We start with a 94-residue minibinder that lays a short strand against a strand of its target, a bacterial DHHA1 domain-containing protein, and rests a loop and two helices on the neighbouring surface. Every structure and binding effect here is computed; nothing has been measured.

Here is the target: MILTNLLNEDNIQPGNRFLVFALNPKQNIEVRVQWGKGKQNVVFAVGHSIVNRTCRTNVGSLMLEYGGGGHTKVGTCQIPATDWQRVQGELIDRLRQAG

And here is the starting binder: QIVYGPPMHHMSNRMLMRALTNLWDFLQKLLREAKAGLPKAQRAENLEDVEALEEDIKNTAKQVAKRGKSAQDLQQALAAIQALIKQVKRELRQ

A model of the two together, with the target as the first chain:
């Protein structure tokens, strides 16, 4: 899996959402972590690779477990700032096993 | 196995060129598959993925444009990827 944690980035620019998969073609899923509006919540964005389509995880179902949602291949959840480290660890454990 | 993804400004011109080379190869594969024939469901899935990729490439090109002349080769590679995406989309729509 790819973990893209952007919490220490002051200015997150759009783009490069799919190029990390092109750089890492053996990885089939990414967890991207960034601040929500006003830094009150942390947004987890989870998505399958388009270049390596071997992931079987239903991302929408996974995100629903955390109060989020989405589709089979792409989804998000918003986690309180106090819980983000625990949730990141849980997602890593789930998605490492899924890979 | 965990691979750590960099933020956009940590993506060097060399890293981006390598990513675009691998993406070019993937898009050429999609183009060949589309020309050979694909089921409707697979064409629709590929079209959705390629449309999402097209938006991300447009955003990446805007960020690379800010790098000036030092990224001229990268700008040319991004333009070539955009043209190839349009070819793939045309073929998937048949």
């Amino acid at each position: 899996m790819i973990l893209t944690n952007l919490l220490n980035e002051d200015n997150i620019q759009p783009g490069n959402r799919f190029l990390v998969f092109a750089l890492n073609p053996k990885q089939n899923i990414e967890v991207r972590v960034q601040w929500g509006k006003g830094k009150q919540n942390v947004v987890f964005a989870v998505g399958h690779s388009i270049v390596n389509r071997t992931c079987r995880t239903n991302v929408g179902s996974l995100m629903l477990e955390y109060g989020g949602g989405g589709h089979t291949k792409v989804g998000t959840c918003q986690i309180p700032a106090t819980d983000w480290q625990r949730v990141q660890g849980e997602l890593i454990d789930r998605l490492r096993q899924a890979g | 196995q965990i691979v750590y993804g960099p933020p956009m400004h940590h993506m060097s011109n060399r890293m981006l060129m390598r990513a675009l080379t691998n993406l070019w190869d993937f898009l050429q594969k999609l183009l060949r598959e589309a020309k050979a024939g694909l089921p409707k469901a697979q064409r629709a899935e590929n079209l959705e993925d390629v449309e999402a990729l097209e938006e991300d490439i447009k955003n990446t090109a805007k960020q690379v444009a800010k790098r000036g002349k030092s990224a001229q080769d990268l700008q040319q590679a991004l333009a070539a990827i955009q043209a190839l995406i349009k070819q793939v989309k045309r073929e998937l729509r048949q």

The binder's first five residues pair through their backbone with target M1 and L3. Its first helix covers a hydrophobic patch made of target L19, A22, L23, I50 and V51. Its second helix crosses target F18, with polar contacts to target R53 and K73 at one end and the target loop around N16 at the other. This design is our first lead.

Round one makes Y4→L in the binder's strand, where the tyrosine rests on target L3. In the prediction, this renders the binder no more or less sticky toward the target. Leucine keeps that contact, so the ring appears dispensable. We carry a mutation forward only when it improves on the current lead, so tyrosine stays.

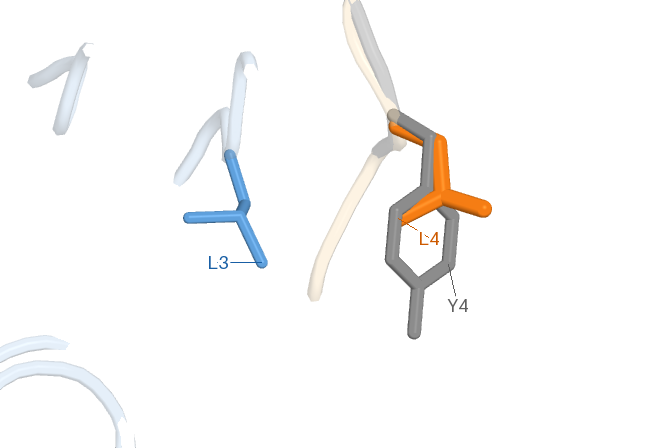
Y4→L beside target L3, with the old side chain gray, the new one orange and target residues blue. Throughout, dashed lines are the polar contacts of just the one model drawn; only those that persist from model to model count as bonds in the text.

Round two is F26→Q/N46→E. In the first helix, F26 lies against target I50 and V51; in the second, N46 hydrogen-bonds to target R53. With this pair, predicted binding comes out weaker than for the current lead. E46 forms a salt bridge with R53, but Q26 keeps only V51. Lost hydrophobic contact may outweigh the new charge pair.

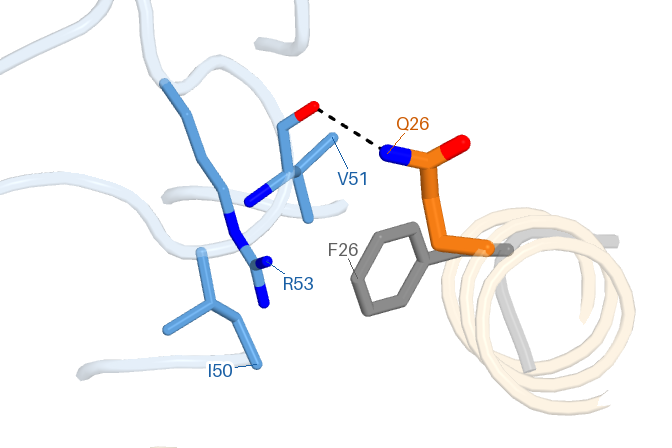
F26→Q with target I50, V51 and R53.

Next comes F26→T/D56→M, changing that same phenylalanine and a second-helix aspartate that hydrogen-bonds to the backbone of target N16, R17 and F18. Under this variant, interaction is expected to be disfavoured. Threonine still reaches target I50 and V51, while methionine lies along the loop without those hydrogen bonds. Either the smaller side chain at 26 or the nonpolar one at 56 could be responsible.

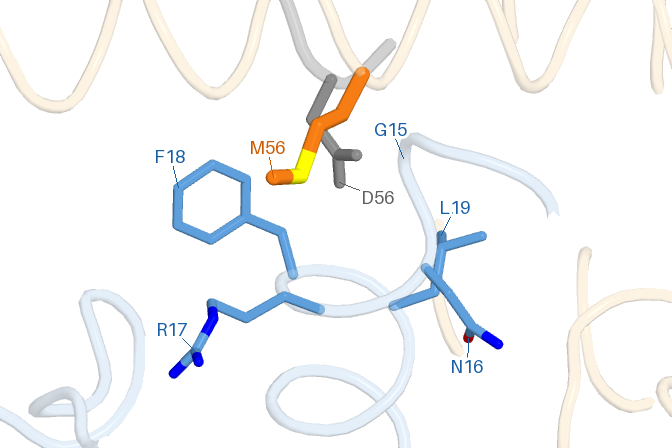
D56→M along target residues G15 to L19.

Round four tries P7→A/L53→I. The loop proline touches target E9, and the second-helix leucine touches target F18 and I50. So, variant versus current lead: they are predicted to bind about the same. Alanine keeps E9 and isoleucine lets go of F18, a loss perhaps offset by new first-helix contacts with target A22 and L23.

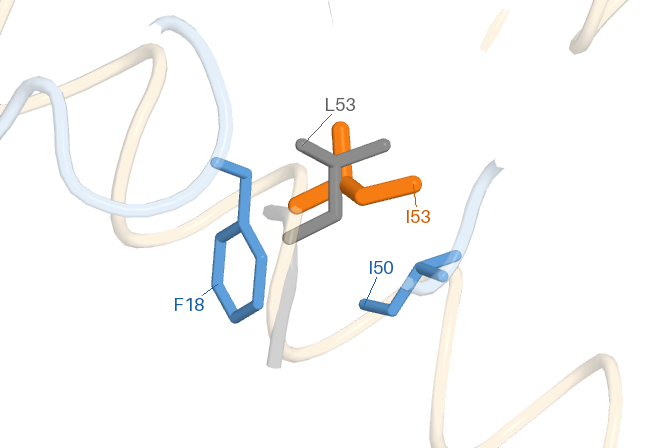
L53→I beside target F18 and I50.

Now take R18→E/A19→E in the first helix. Both old residues touch target L23, and A19 also meets target L19. Judged against the current lead, the pair confers diminished predicted binding. The glutamates keep those contacts, but holding negative charges against leucines probably costs hydration without supplying a charged partner.

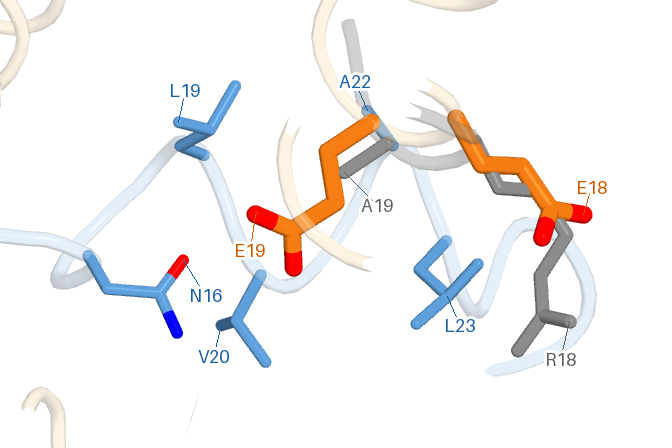
R18→E/A19→E near target L19, A22 and L23.

Round six, Y4→W/D56→N, revisits the tyrosine on target L3 and the aspartate bonded to the target loop. As modelled, it leaves the binder about as sticky as before. Tryptophan stays on L3, and asparagine trades the aspartate's hydrogen bonds for one to the backbone of target G15. That exact network therefore seems replaceable, at least in this pairing.

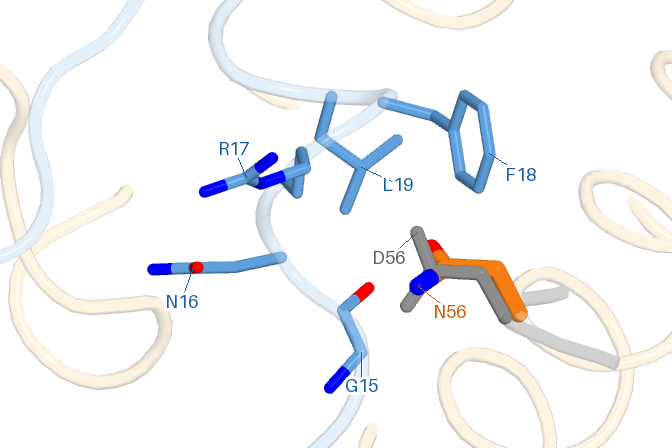
D56→N along target residues G15 to L19.

Then we have V3→L. This strand valine pairs with the backbone of target M1 and L3 and leans on target Q27. With leucine, computed binding comes out about equal to the current lead. The longer side chain also reaches target N24, but the backbone pairing, probably the main contribution here, is unchanged.

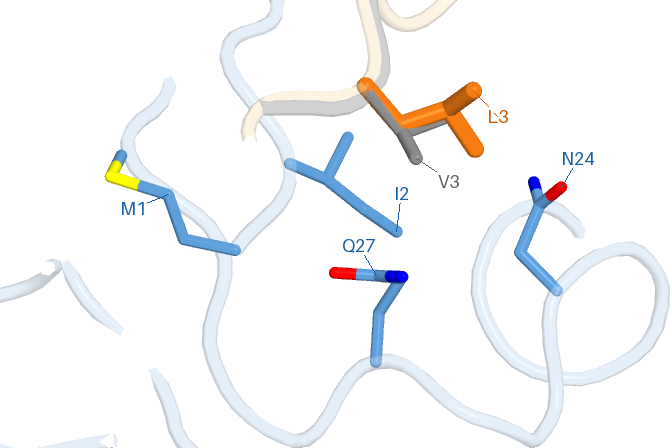
V3→L among target M1, I2, N24 and Q27.

Round eight makes M8→L/N22→R. The loop methionine touches target N16, while the first-helix asparagine sits against target A22 and hydrogen-bonds to its backbone. Under this variant, interaction is predicted to be favoured, and it becomes the current lead. Leucine retains N16, and arginine bonds to the backbone of both target A22 and L23. Its reach and multiple donors plausibly suit exposed carbonyls at the end of a target helix, though we cannot separate the two mutations.

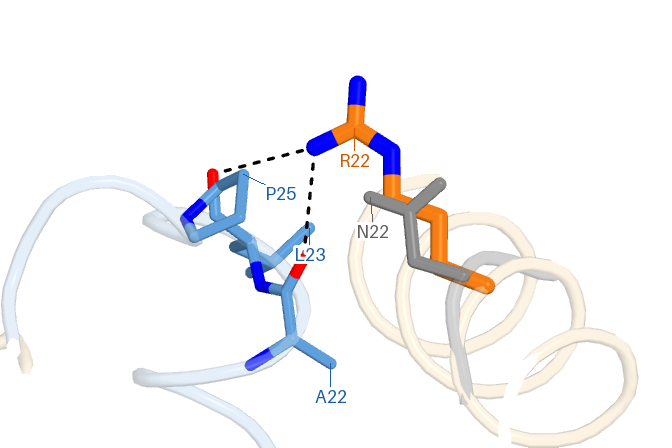
N22→R beside target A22, L23 and P25.

In round nine, F26→Y adds a hydroxyl to the ring lying on target I50 and V51. So, tyrosine versus the current lead: the variant is predicted to bind more weakly. Yet it keeps both contacts and adds hydrogen bonds to target R53 and the I50 backbone. Those bonds may not repay the cost of stripping water from the hydroxyl.

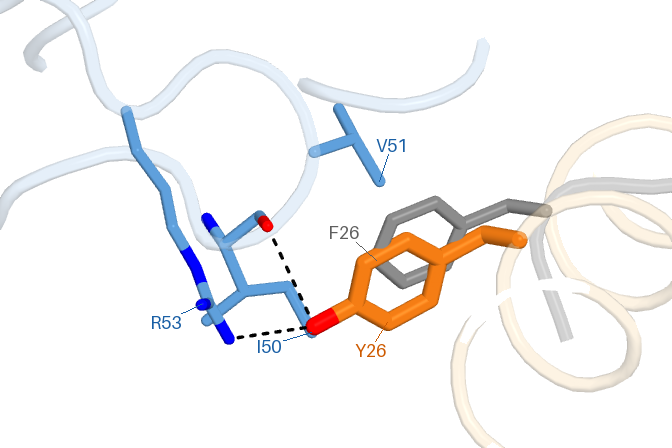
F26→Y with target I50, V51 and R53.

Round ten is L8→A/E45→P. The leucine touches target N16, and the second-helix glutamate forms a salt bridge with target K73. Judged against the current lead, the pair reduces modelled binding. A8 hydrogen-bonds to N16 through its backbone and P45 meets target I50, but the salt bridge disappears, as does the bond from binder N46 to target R53. Proline may disturb the helix, and the smaller alanine may contribute too.

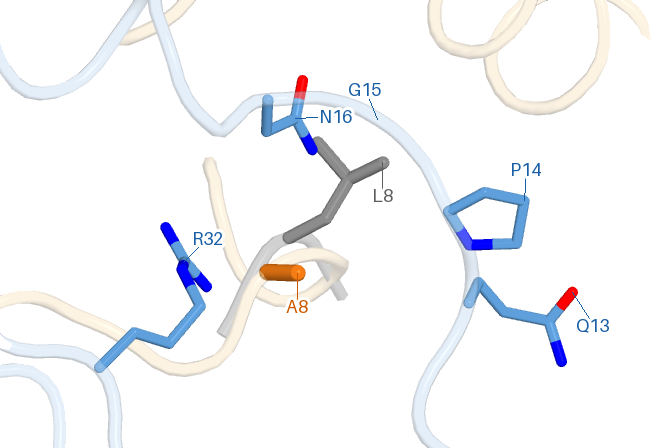
L8→A near target Q13 to N16 and R32.

Next is Q1→K/A19→M. The terminal glutamine pairs with the backbone of target M1, and the alanine faces target L19 and L23. In the prediction, these mutations render the binder far less sticky. Both new residues keep the old partners, and only binder M11's contact with target N16 is lost, so contacts hardly explain the drop. Crowding at position 19 is one possibility.

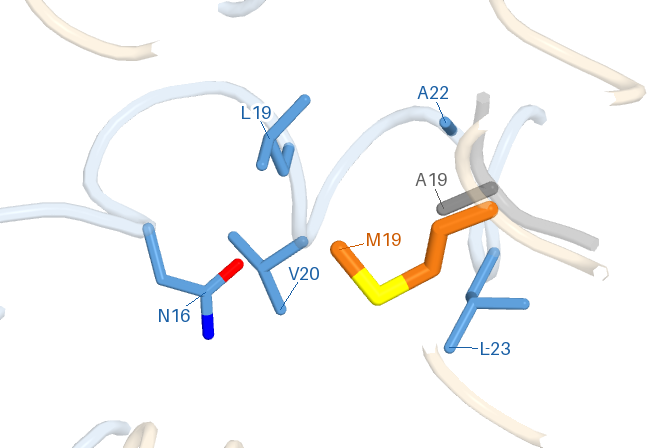
A19→M near target L19, V20, A22 and L23.

Round twelve, Y4→R/L8→K, replaces the residues resting on target L3 and N16. With these two positive charges, predicted binding comes out weaker than for the current lead. Arginine only grazes L3, and lysine contacts target E9 instead of N16. Since leucine and tryptophan were tolerated at position 4, lost hydrophobic packing there is a reasonable suspect.

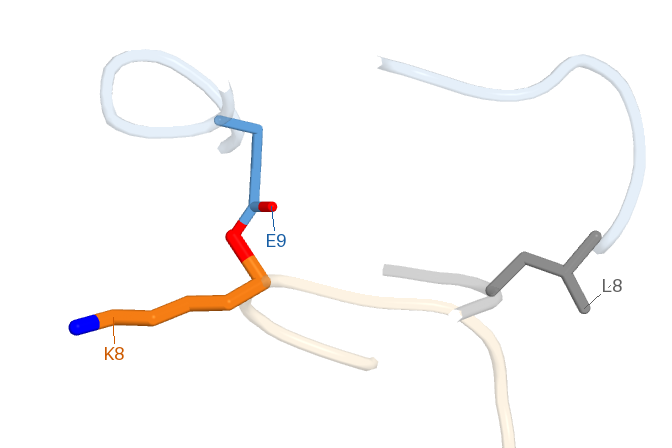
L8→K beside target E9, with the old binder laid onto the new pose.

Now consider I2→N/F26→H. The strand isoleucine sits on target I92, and the phenylalanine on target I50 and V51. Under this variant, interaction is expected to be disfavoured. Asparagine merely brushes its target neighbours, while histidine keeps V51 but exchanges packing on I50 for a backbone hydrogen bond. Both put polar groups on greasy surfaces, which likely accounts for the loss.

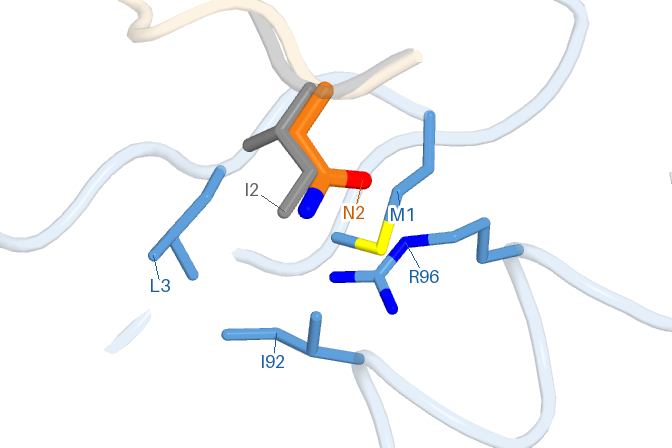
I2→N among target M1, L3, I92 and R96.

Round fourteen makes L23→F/F26→L in the first helix. Binder L23 scarcely reaches target L19, while F26 covers target I50 and V51. So, this swap versus the current lead: the variant is predicted to bind tighter, and we carry both mutations forward. F23 nestles against target F18, L19 and A22, L26 keeps I50, and binder M11 and L16 also meet target L19. Moving the ring one helical turn seems to fill the hydrophobic patch better.

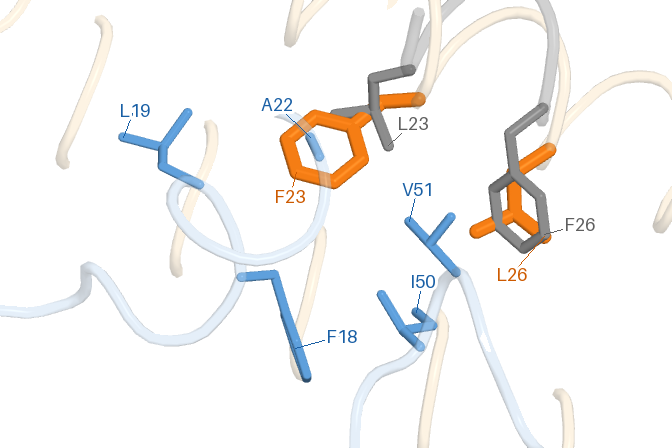
L23→F/F26→L with target F18, L19, A22, I50 and V51.

Round fifteen, F23→Q, replaces that new ring on target F18, L19 and A22. Judged against the current lead, it confers greatly diminished predicted binding. Glutamine hydrogen-bonds to the F18 backbone but gives up the packing. Because this mutation comes alone, it is good evidence that position 23 needs hydrophobic bulk in this design.

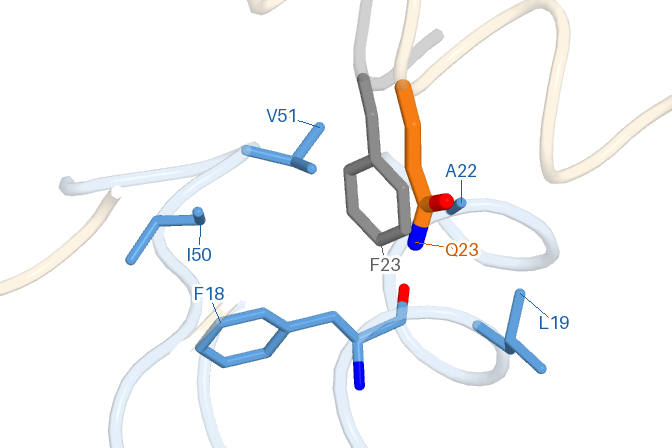
F23→Q facing target F18, L19 and A22.

Round sixteen tries Q42→E/N46→E in the second helix, where Q42 skims target R53 and N46 hydrogen-bonds to it. As modelled, the binder is no more or less sticky. E42 finds no lasting partner, and E46 gains a salt bridge to R53 while binder E45 loses its own to target K73, perhaps an even trade. This also points toward F26→Q as the trouble in round two.

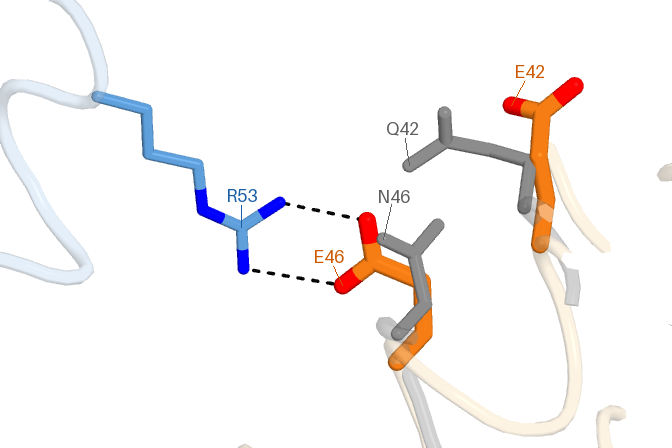
Q42→E/N46→E near target R53.

Round seventeen makes P6→L in the binder's loop, where proline lightly brushes target V20. With leucine, predicted binding comes out stronger than for the current lead, so we keep it. It makes only glancing contact with target T4, N16 and V20, which does not explain the gain. Releasing proline's backbone constraint might let the loop settle better.

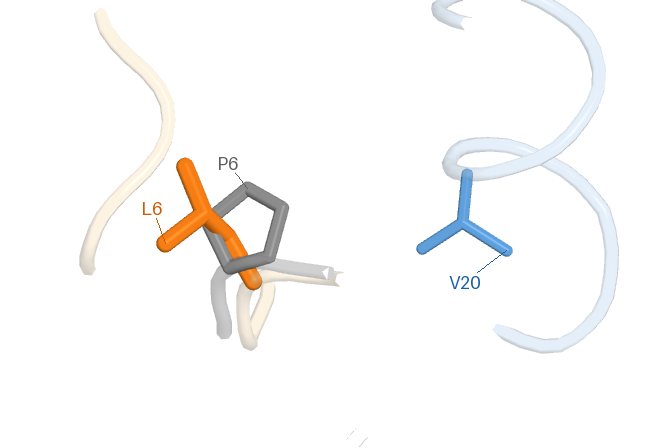
P6→L beside target V20.

That gives us the best design overall, P6→L/M8→L/N22→R/L23→F/F26→L, with a confidently modelled interface and far better predicted binding than the start.

Here is its sequence: QIVYGLPLHHMSNRMLMRALTRFWDLLQKLLREAKAGLPKAQRAENLEDVEALEEDIKNTAKQVAKRGKSAQDLQQALAAIQALIKQVKRELRQ

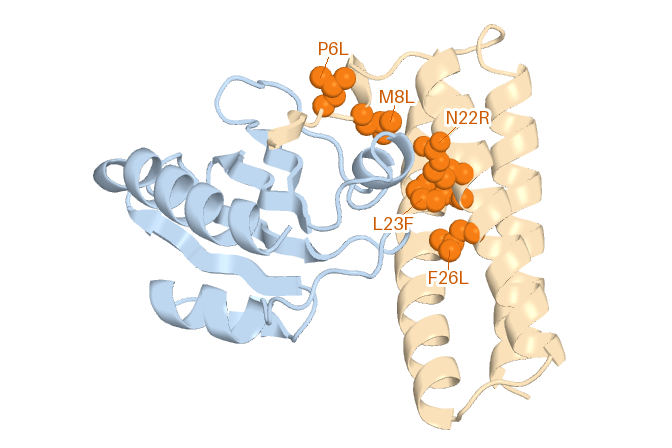
The final complex, with the target pale blue, the binder pale orange and side chains that differ from the start as orange spheres.

So what does this target want? The predictions favour, above all, hydrophobic cover from the binder's first helix: phenylalanine at 23 on target F18, L19 and A22, together with leucine at 26 on target I50. They favour keeping alanine at 19 and, as a pair, arginine at 22 against the target backbone with leucine at 8. Leucine also beats proline at binder position 6.

Around that core, the favoured design keeps its strand paired with target M1 and L3, with hydrophobic side chains at binder positions 2 and 4. Its second helix offers acidic residues at 45 and 49 to the target's basic R53 and K73 patch, and a hydrogen-bonding side chain at 56 to the target loop.

The predictions argue against polar replacements at binder positions 23 and 26, even when these add hydrogen bonds. More tentatively, because the mutations came in pairs, they discourage bulk or charge at 19, a polar residue at 2, positive charges at 4 and 8, methionine at 56 and proline at 45.